# A nanobody against a putative quinol monooxygenase from Phaeobacter

Target sequence: MQEAIIVTIKPIRETREAIISMLKEMIRKTQDFPGCLTARFLDSQDRKELVIFQVWDSSEALEAYLTWRAERGDFMQINDYIEEEQVFRTYSVLV

Starting nanobody: QVQLQESGGGLVQPGGSLRLSCAASGTIQNILLMGWYRQAPGKERELVASIFNSGNTDYAESVEGRFTISRDNVKNTLYLQMNSLKPEDTAMYYCRDILSDSWGQGTQVTVSS

Modelled complex:
């Protein structure tokens, strides 16, 4: 069963370009991670919210990726650039 | 932030059972991957079991078949059912929200005759 994850980020205005540059680099590497089917990085129309949208070929692949990011400290690294804690939500893909 | 509080540790004889609990509060909707870790005196902290939001579980080889990790989303509580306990299972046991690197304070498990 394919799994999707949506990550929602509220960037600090003064350092918005820094976190965008950082996340672009990370997401390019995500696209090559085993089991990643797509990874997109999105901006809201009011520029107050960034969204990472990913689809994985299995929940096991998504778990492996998240574990790898956590072991690297990547989630902690962005904490200085965001107004609130990131929001993570996972979904089973129906179509 | 996620706040974690472990309970359920204690002294038990070899072959006995214990159930550890980890109550989660705060931004609990962000919890995707949780784990139980343990640290024996003089040793490195090690992952014992993990559970992903989808229900996937993973276990250290040394505990597989004896320990069961589970999660109650209504009570926001992580469990570790420990059966067939051995003296080598003696350690401080910690609950962790892996993505946020949030840890509880730990609960002591002592297995001795």
């Amino acid at each position: 069963m394919q799994e999707a994850i949506i990550v929602t980020i509220k960037p600090i205005r003064e350092t918005r370009e820094a976190i965008i540059s950082m996340l672009k680099e990370m997401i390019r590497k995500t696209q090559d991670f085993p089991g990643c089917l797509t990874a997109r990085f999105l901006d809201s129309q009011d520029r107050k919210e960034l969204v990472i949208f990913q689809v994985w070929d299995s929940s096991e692949a998504l778990e492996a990726y998240l574990t790898w990011r956590a072991e690297r400290g990547d989630f902690m690294q962005i904490n200085d650039y965001i107004e609130e804690e990131q929001v993570f939500r996972t979904y089973s893909v129906l179509v | 932030q996620v706040q974690l509080q472990e309970s359920g540790g204690g002294l038990v004889q070899p072959g006995g059972s214990l159930r550890l609990s980890c109550a989660a509060s705060g931004t609990i909707q962000n919890i995707l991957l949780m784990g139980w870790y343990r640290q024996a005196p003089g040793k490195e902290r090690e992952l014992v079991a993990s559970i992903f939001n989808s229900g996937n579980t993973d276990y250290a080889e040394s505990v597989e078949g004896r320990f069961t990790i589970s999660r109650d989303n209504v009570k926001n509580t992580l469990y570790l059912q420990m059966n067939s306990l051995k003296p080598e299972d003696t350690a401080m046991y910690y609950c962790r929200d892996i993505l946020s690197d949030s840890w509880g304070q730990g609960t002591q498990v002592t297995v001795s005759s």

On the target, the site comprised a helical surface (E63, L66, T67, A70, F75, M76, N79), a loop (E84 to Q86), and strand residues I5 and V87 to T90. The nanobody, numbered sequentially along its chain, began with CDR1 near the strand, CDR2 around E63, and CDR3 against L66, F75, M76 and F88. All structures and outcomes here are model predictions, plausible but untested by experiment.

Mutations are always in the nanobody, and each mutant was built on, and compared with, the working design, the best up to that point.

## 1. L33->Y

The L33->Y mutant was predicted to underperform the starting design. In CDR1, leucine had rested against the target's E63 and T67, whereas tyrosine only grazed T67 and A70. The larger ring probably fitted this helix face poorly.

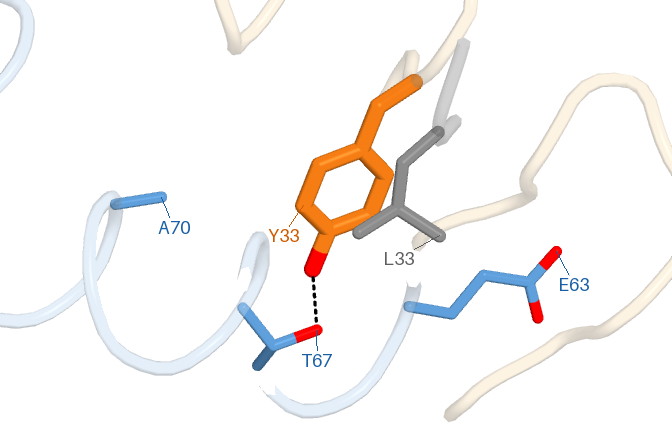
L33->Y beside target E63, T67 and A70, with the old side chain gray, the new one orange and target residues blue. Only one of the repeated predictions is pictured each time, with dashes for its possible hydrogen bonds; some don't hold up in repeat predictions, and the text doesn't count them.

## 2. Q29->S/S100->H

With Q29->S/S100->H, the modelled interaction was strengthened, and this became the working design. In CDR3, serine had only brushed target M76 and E85. Histidine lay against E85 and F88 and hydrogen-bonded to the Q86 backbone, as suits a ring that is both flat and polar. In CDR1, position 29 lost its faint touch on F88. Histidine seems the likelier contributor, though the mutations were not separated.

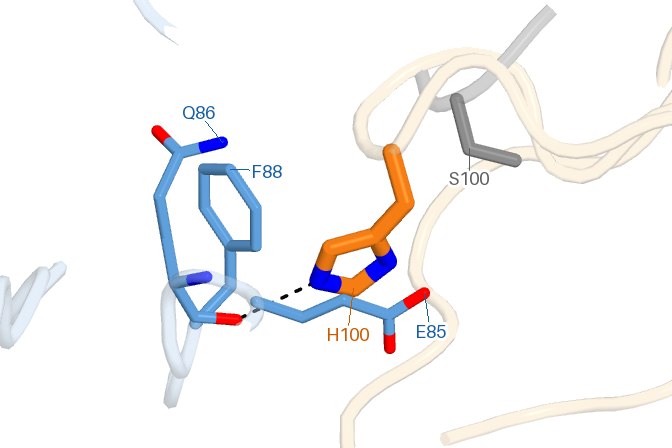
S100->H with target E85, Q86 and F88.

## 3. F52->I

Introducing F52->I sharply lowered predicted affinity. This CDR2 phenylalanine had covered target E63 and L66; isoleucine reached L62 and E63 but left L66, and nanobody S54 lost its hydrogen bond to E63. Hydrophobicity alone was apparently insufficient without the ring's breadth.

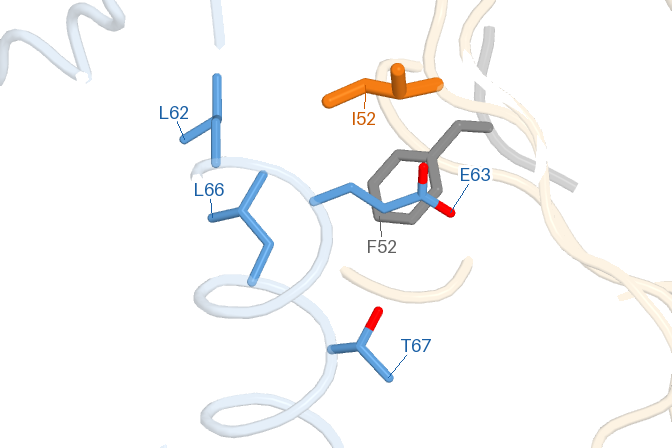
F52->I with target L62, E63, L66 and T67.

## 4. I28->T

I28->T gave a better predicted binder and was carried forward. Isoleucine had made no lasting contact, but the threonine residue hydrogen-bonded to target R89 through its backbone. Nanobody S29 also gained a bond to the F88 backbone, and V2 engaged E85. The smaller, polar side chain may have let CDR1 settle along the strand.

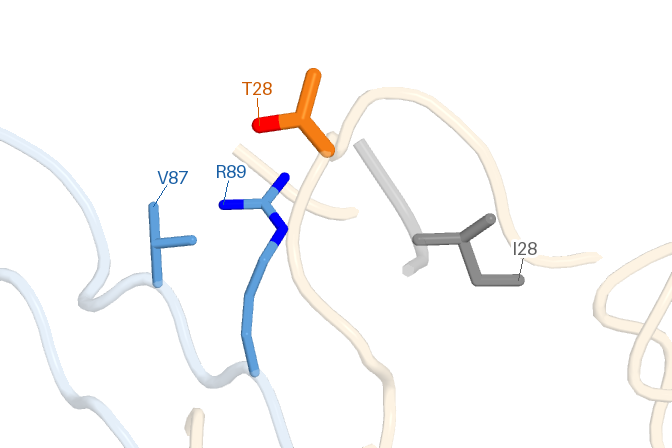
I28->T near target V87 and R89, with the old binder laid onto the new pose.

## 5. F52->V/S54->T

The F52->V/S54->T mutant showed much poorer predicted binding. F52's contacts with target E63 and L66 and S54's bond to E63 were at stake, but the model could not place this mutant reliably, so its contacts explain nothing. Losing the ring is the natural suspect, given mutant 3.

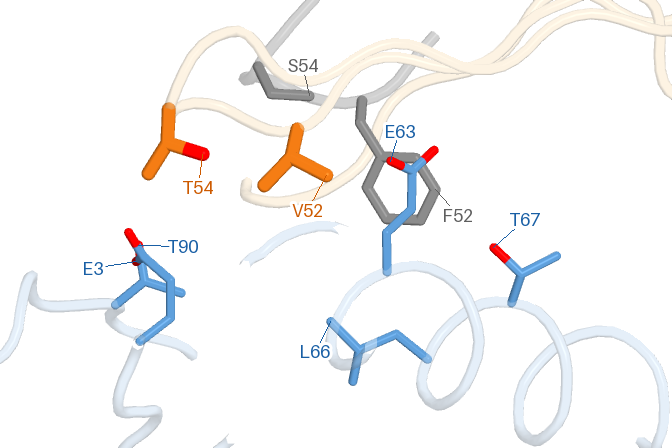
F52->V/S54->T with target E63, L66, T67 and T90.

## 6. T28->S/N30->H/L32->V

For T28->S/N30->H/L32->V, the computed verdict was unfavorable. N30 had paired backbone to backbone with target F88 and bonded to the T90 backbone. Histidine instead met V87 and R89, hydrogen-bonding to the latter, and the pose shifted. S28 lost the backbone bond to R89, while V32 still touched F88 and T90. Disrupted strand pairing could explain the decline.

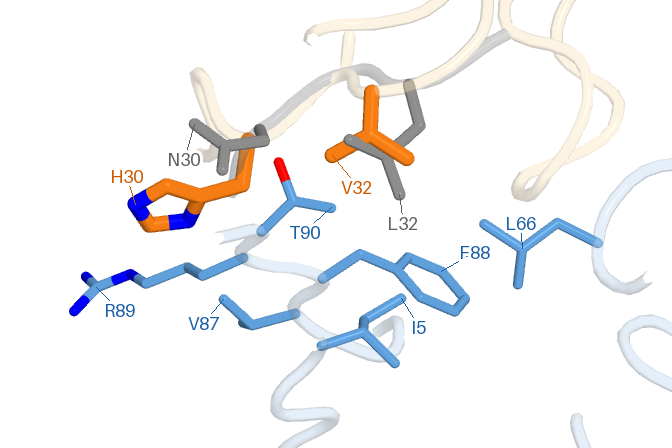
N30->H/L32->V with target V87, F88, R89 and T90.

## 7. L32->I

The predicted binding of L32->I paralleled that of the working design, which kept leucine. Both isomers sat against target F88 and T90, suggesting that this patch was indifferent to where the side chain branched.

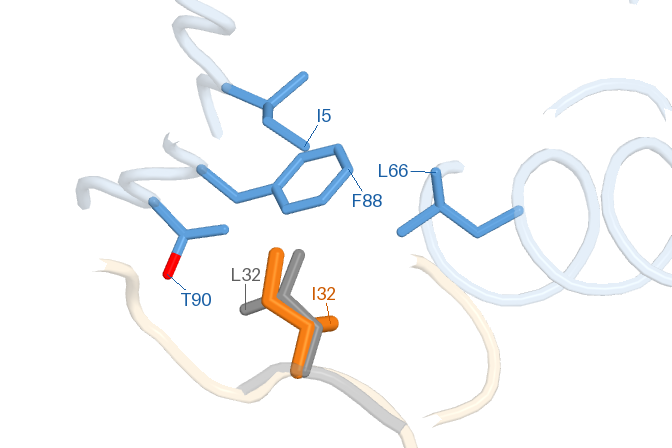
L32->I with target I5, L66, F88 and T90.

## 8. S29->Y/N30->Q/F52->R

Once S29->Y/N30->Q/F52->R was made, the modelled interaction was badly undermined. Y29 stayed against target V87 but traded its bond to the F88 backbone for one to E85. Q30, a methylene longer than asparagine, lost the strand pairing. R52 touched E63 without forming a salt bridge and gave up L66. Both CDR1 and CDR2 suffered, so the blame could not be assigned.

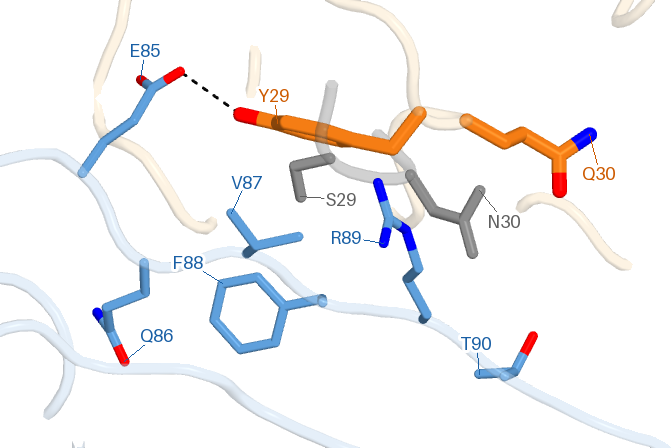
S29->Y/N30->Q with target E85, V87, F88 and T90.

## 9. R96->M/H100->N

Introducing R96->M/H100->N lowered predicted affinity. N100 kept histidine's contacts with target E85 and Q86 but no longer reached F88. R96 had only skimmed M76, yet removing its positive charge may have mattered, since nanobody D97 now lay near the like-charged E85. CDR1 also lost bonds to the strand.

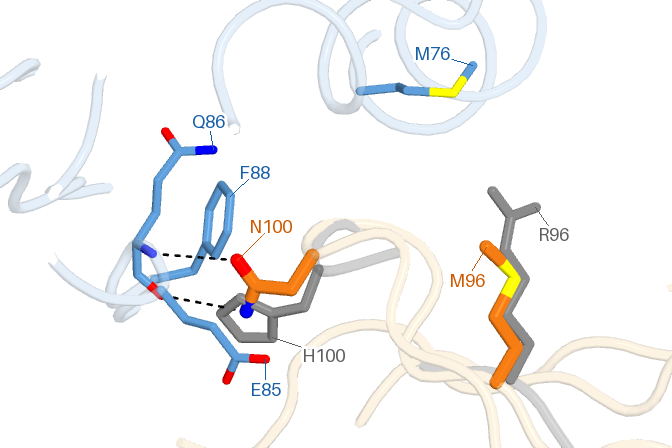
R96->M/H100->N with target M76, E85, Q86 and F88.

## 10. N30->G/N56->S/H100->S

N30->G/N56->S/H100->S made a far worse predicted binder. Glycine lost the backbone bonds to target F88 and T90, perhaps through added flexibility, and S100 retained E85 but let go of Q86 and F88. In CDR2, S56 still hydrogen-bonded to E63, making it the least likely culprit.

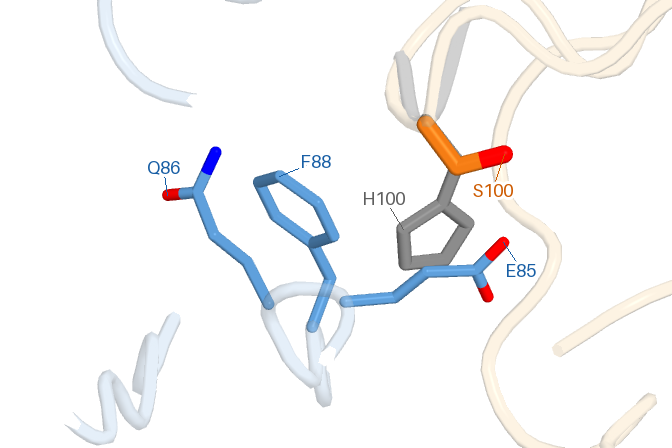
H100->S with target E85, Q86 and F88.

## 11. S29->Q/N30->V/H100->S

The S29->Q/N30->V/H100->S mutant showed much poorer modelled binding. Q29 bonded to the backbone of target Q86 and F88, but V30 fell away from the strand and S100 only brushed M76 and E85. As in mutant 10, positions 30 and 100 both released F88, which probably outweighed anything glutamine added.

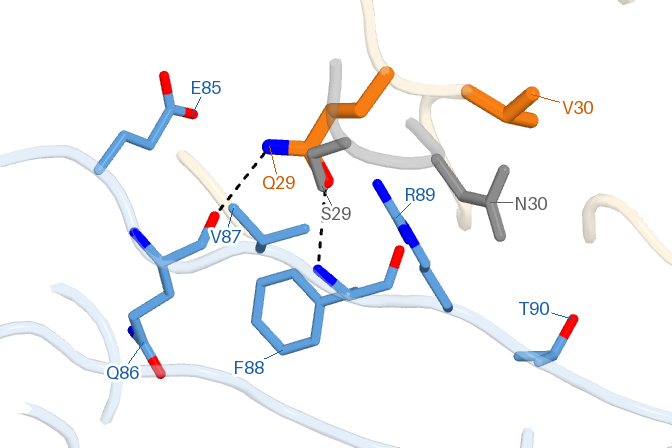
S29->Q/N30->V with target Q86, V87, F88 and T90.

## 12. L99->V/H100->K

For L99->V/H100->K, the predicted verdict was unfavorable. In CDR3, valine kept target F75 and F88 but fell short of L66. Lysine preserved the Q86 and F88 contacts and added a salt bridge to E85. That attractive-looking charge pair was not enough, and the contacts alone do not explain the loss.

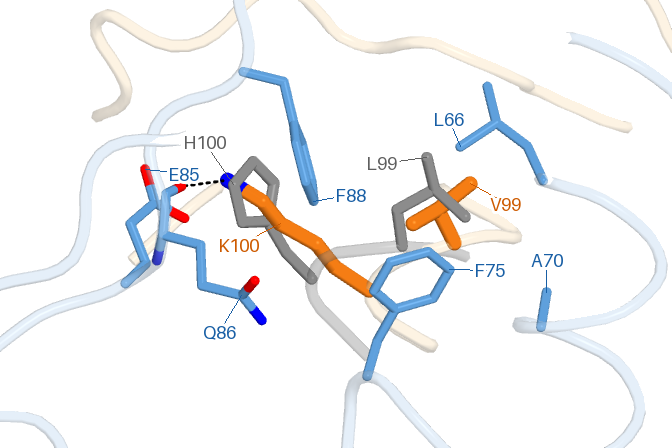
L99->V/H100->K with target L66, F75, E85, Q86 and F88.

## 13. L99->V

Alone, L99->V roughly matched the working design in predicted binding and was not adopted. Valine again lost target L66, but nanobody L32 picked up that contact in place of T90, possibly compensating. This pointed to lysine as the liability in mutant 12; a flexible chain may be a poor substitute for histidine's ring.

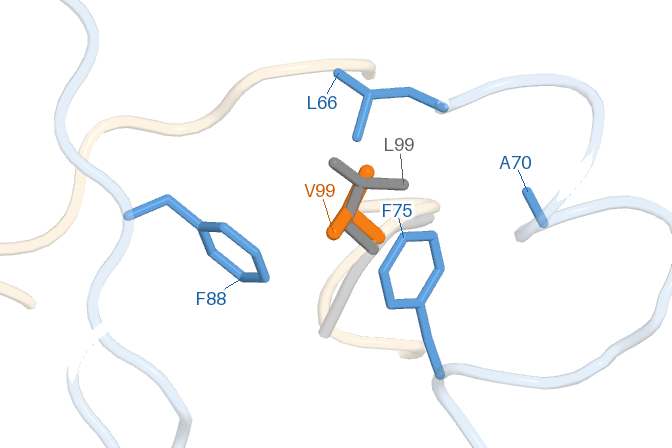
L99->V with target L66, A70, F75 and F88.

## 14. S54->L/D101->A

With S54->L/D101->A, the computed interaction was undermined. Leucine leaned on target E3 and S59 but could not replace serine's hydrogen bond to E63. In CDR3, alanine touched M76 just as aspartate had. The lost polar partner is a plausible cause, though CDR1 bonds to F88 and R89 also disappeared.

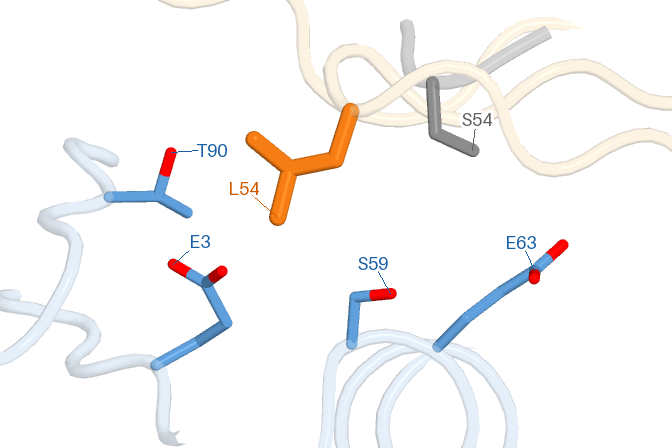
S54->L with target E3, S59, E63 and T90.

## 15. S54->N

Introducing S54->N left predicted affinity about the same, and serine stayed. Asparagine maintained the hydrogen bond to target E63 and added one to S59 without evident benefit. Either small donor appeared adequate beside this carboxylate.

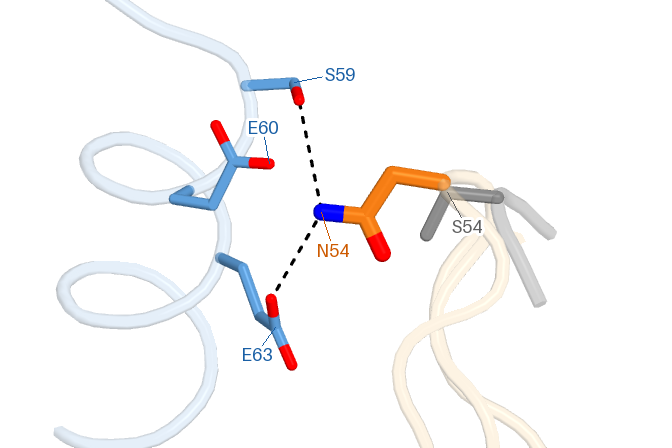
S54->N with target S59, E60 and E63.

## 16. F52->P/L99->F

F52->P/L99->F gave a far worse predicted binder. Proline kept target E63 but lost L66, and nanobody N56 no longer bonded to E63. F99 retained leucine's partners and spread to T67 and A70. That wider contact did not rescue the mutant, and the earlier losses involving position 52 make proline the stronger suspect.

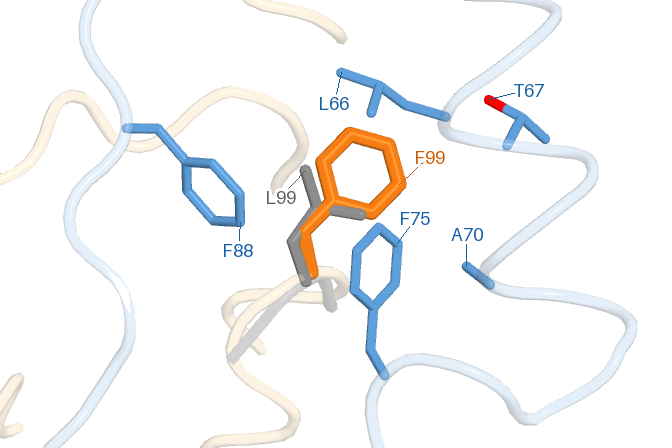
L99->F with target L66, T67, A70, F75 and F88.

## 17. N30->D/I31->L/L32->I

The N30->D/I31->L/L32->I mutant showed better predicted binding and became the working design. Aspartate, nearly identical to asparagine in shape, preserved the bonds to the target's F88 and T90 backbone while adding a salt bridge to R89 and a further hydrogen bond to T90. I32 still met F88 and T90, and had been neutral alone. Position 31 made no lasting contact either way. D30 was therefore the likely source of the gain, although an indirect effect of L31 could not be excluded.

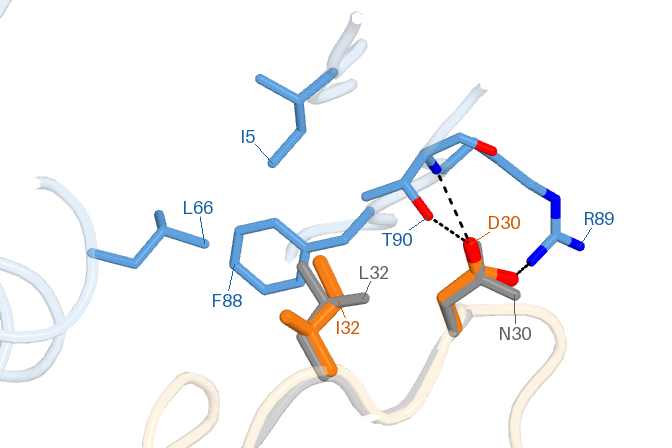
N30->D/L32->I with target F88, R89 and T90.

## What this target wants from a binder

The best design carried I28->T/Q29->S/N30->D/I31->L/L32->I/S100->H. It had a confidently modelled interface and was predicted to bind far better than the starting nanobody.

Final sequence: QVQLQESGGGLVQPGGSLRLSCAASGTTSDLILMGWYRQAPGKERELVASIFNSGNTDYAESVEGRFTISRDNVKNTLYLQMNSLKPEDTAMYYCRDILHDSWGQGTQVTVSS

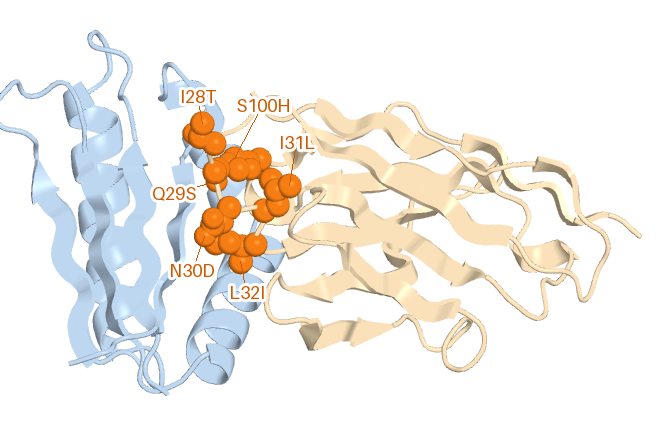
The final complex, with the target pale blue, the nanobody pale orange, and side chains that differ from the start as orange spheres.

The predictions favor a CDR1 that hydrogen-bonds along the target's V87 to T90 strand, with small polar residues at 28 and 29, aspartate at 30 beside R89, and leucine or isoleucine at 32. In CDR2, they favor phenylalanine at 52 over L66, with small hydrogen-bond donors at 54 and 56 for E63. In CDR3, they favor leucine or valine at 99 against F75 and F88, and histidine at 100 spanning E85, Q86 and F88.

They argue against tyrosine at 33 and against replacing F52. Mutants that broke the strand pairing at 30, replaced H100 or made 54 hydrophobic also fared worse, though always with other mutations present. Added contacts, even a salt bridge, did not guarantee a predicted gain; the charge pair that accompanied one came with the existing shape and backbone bonds intact.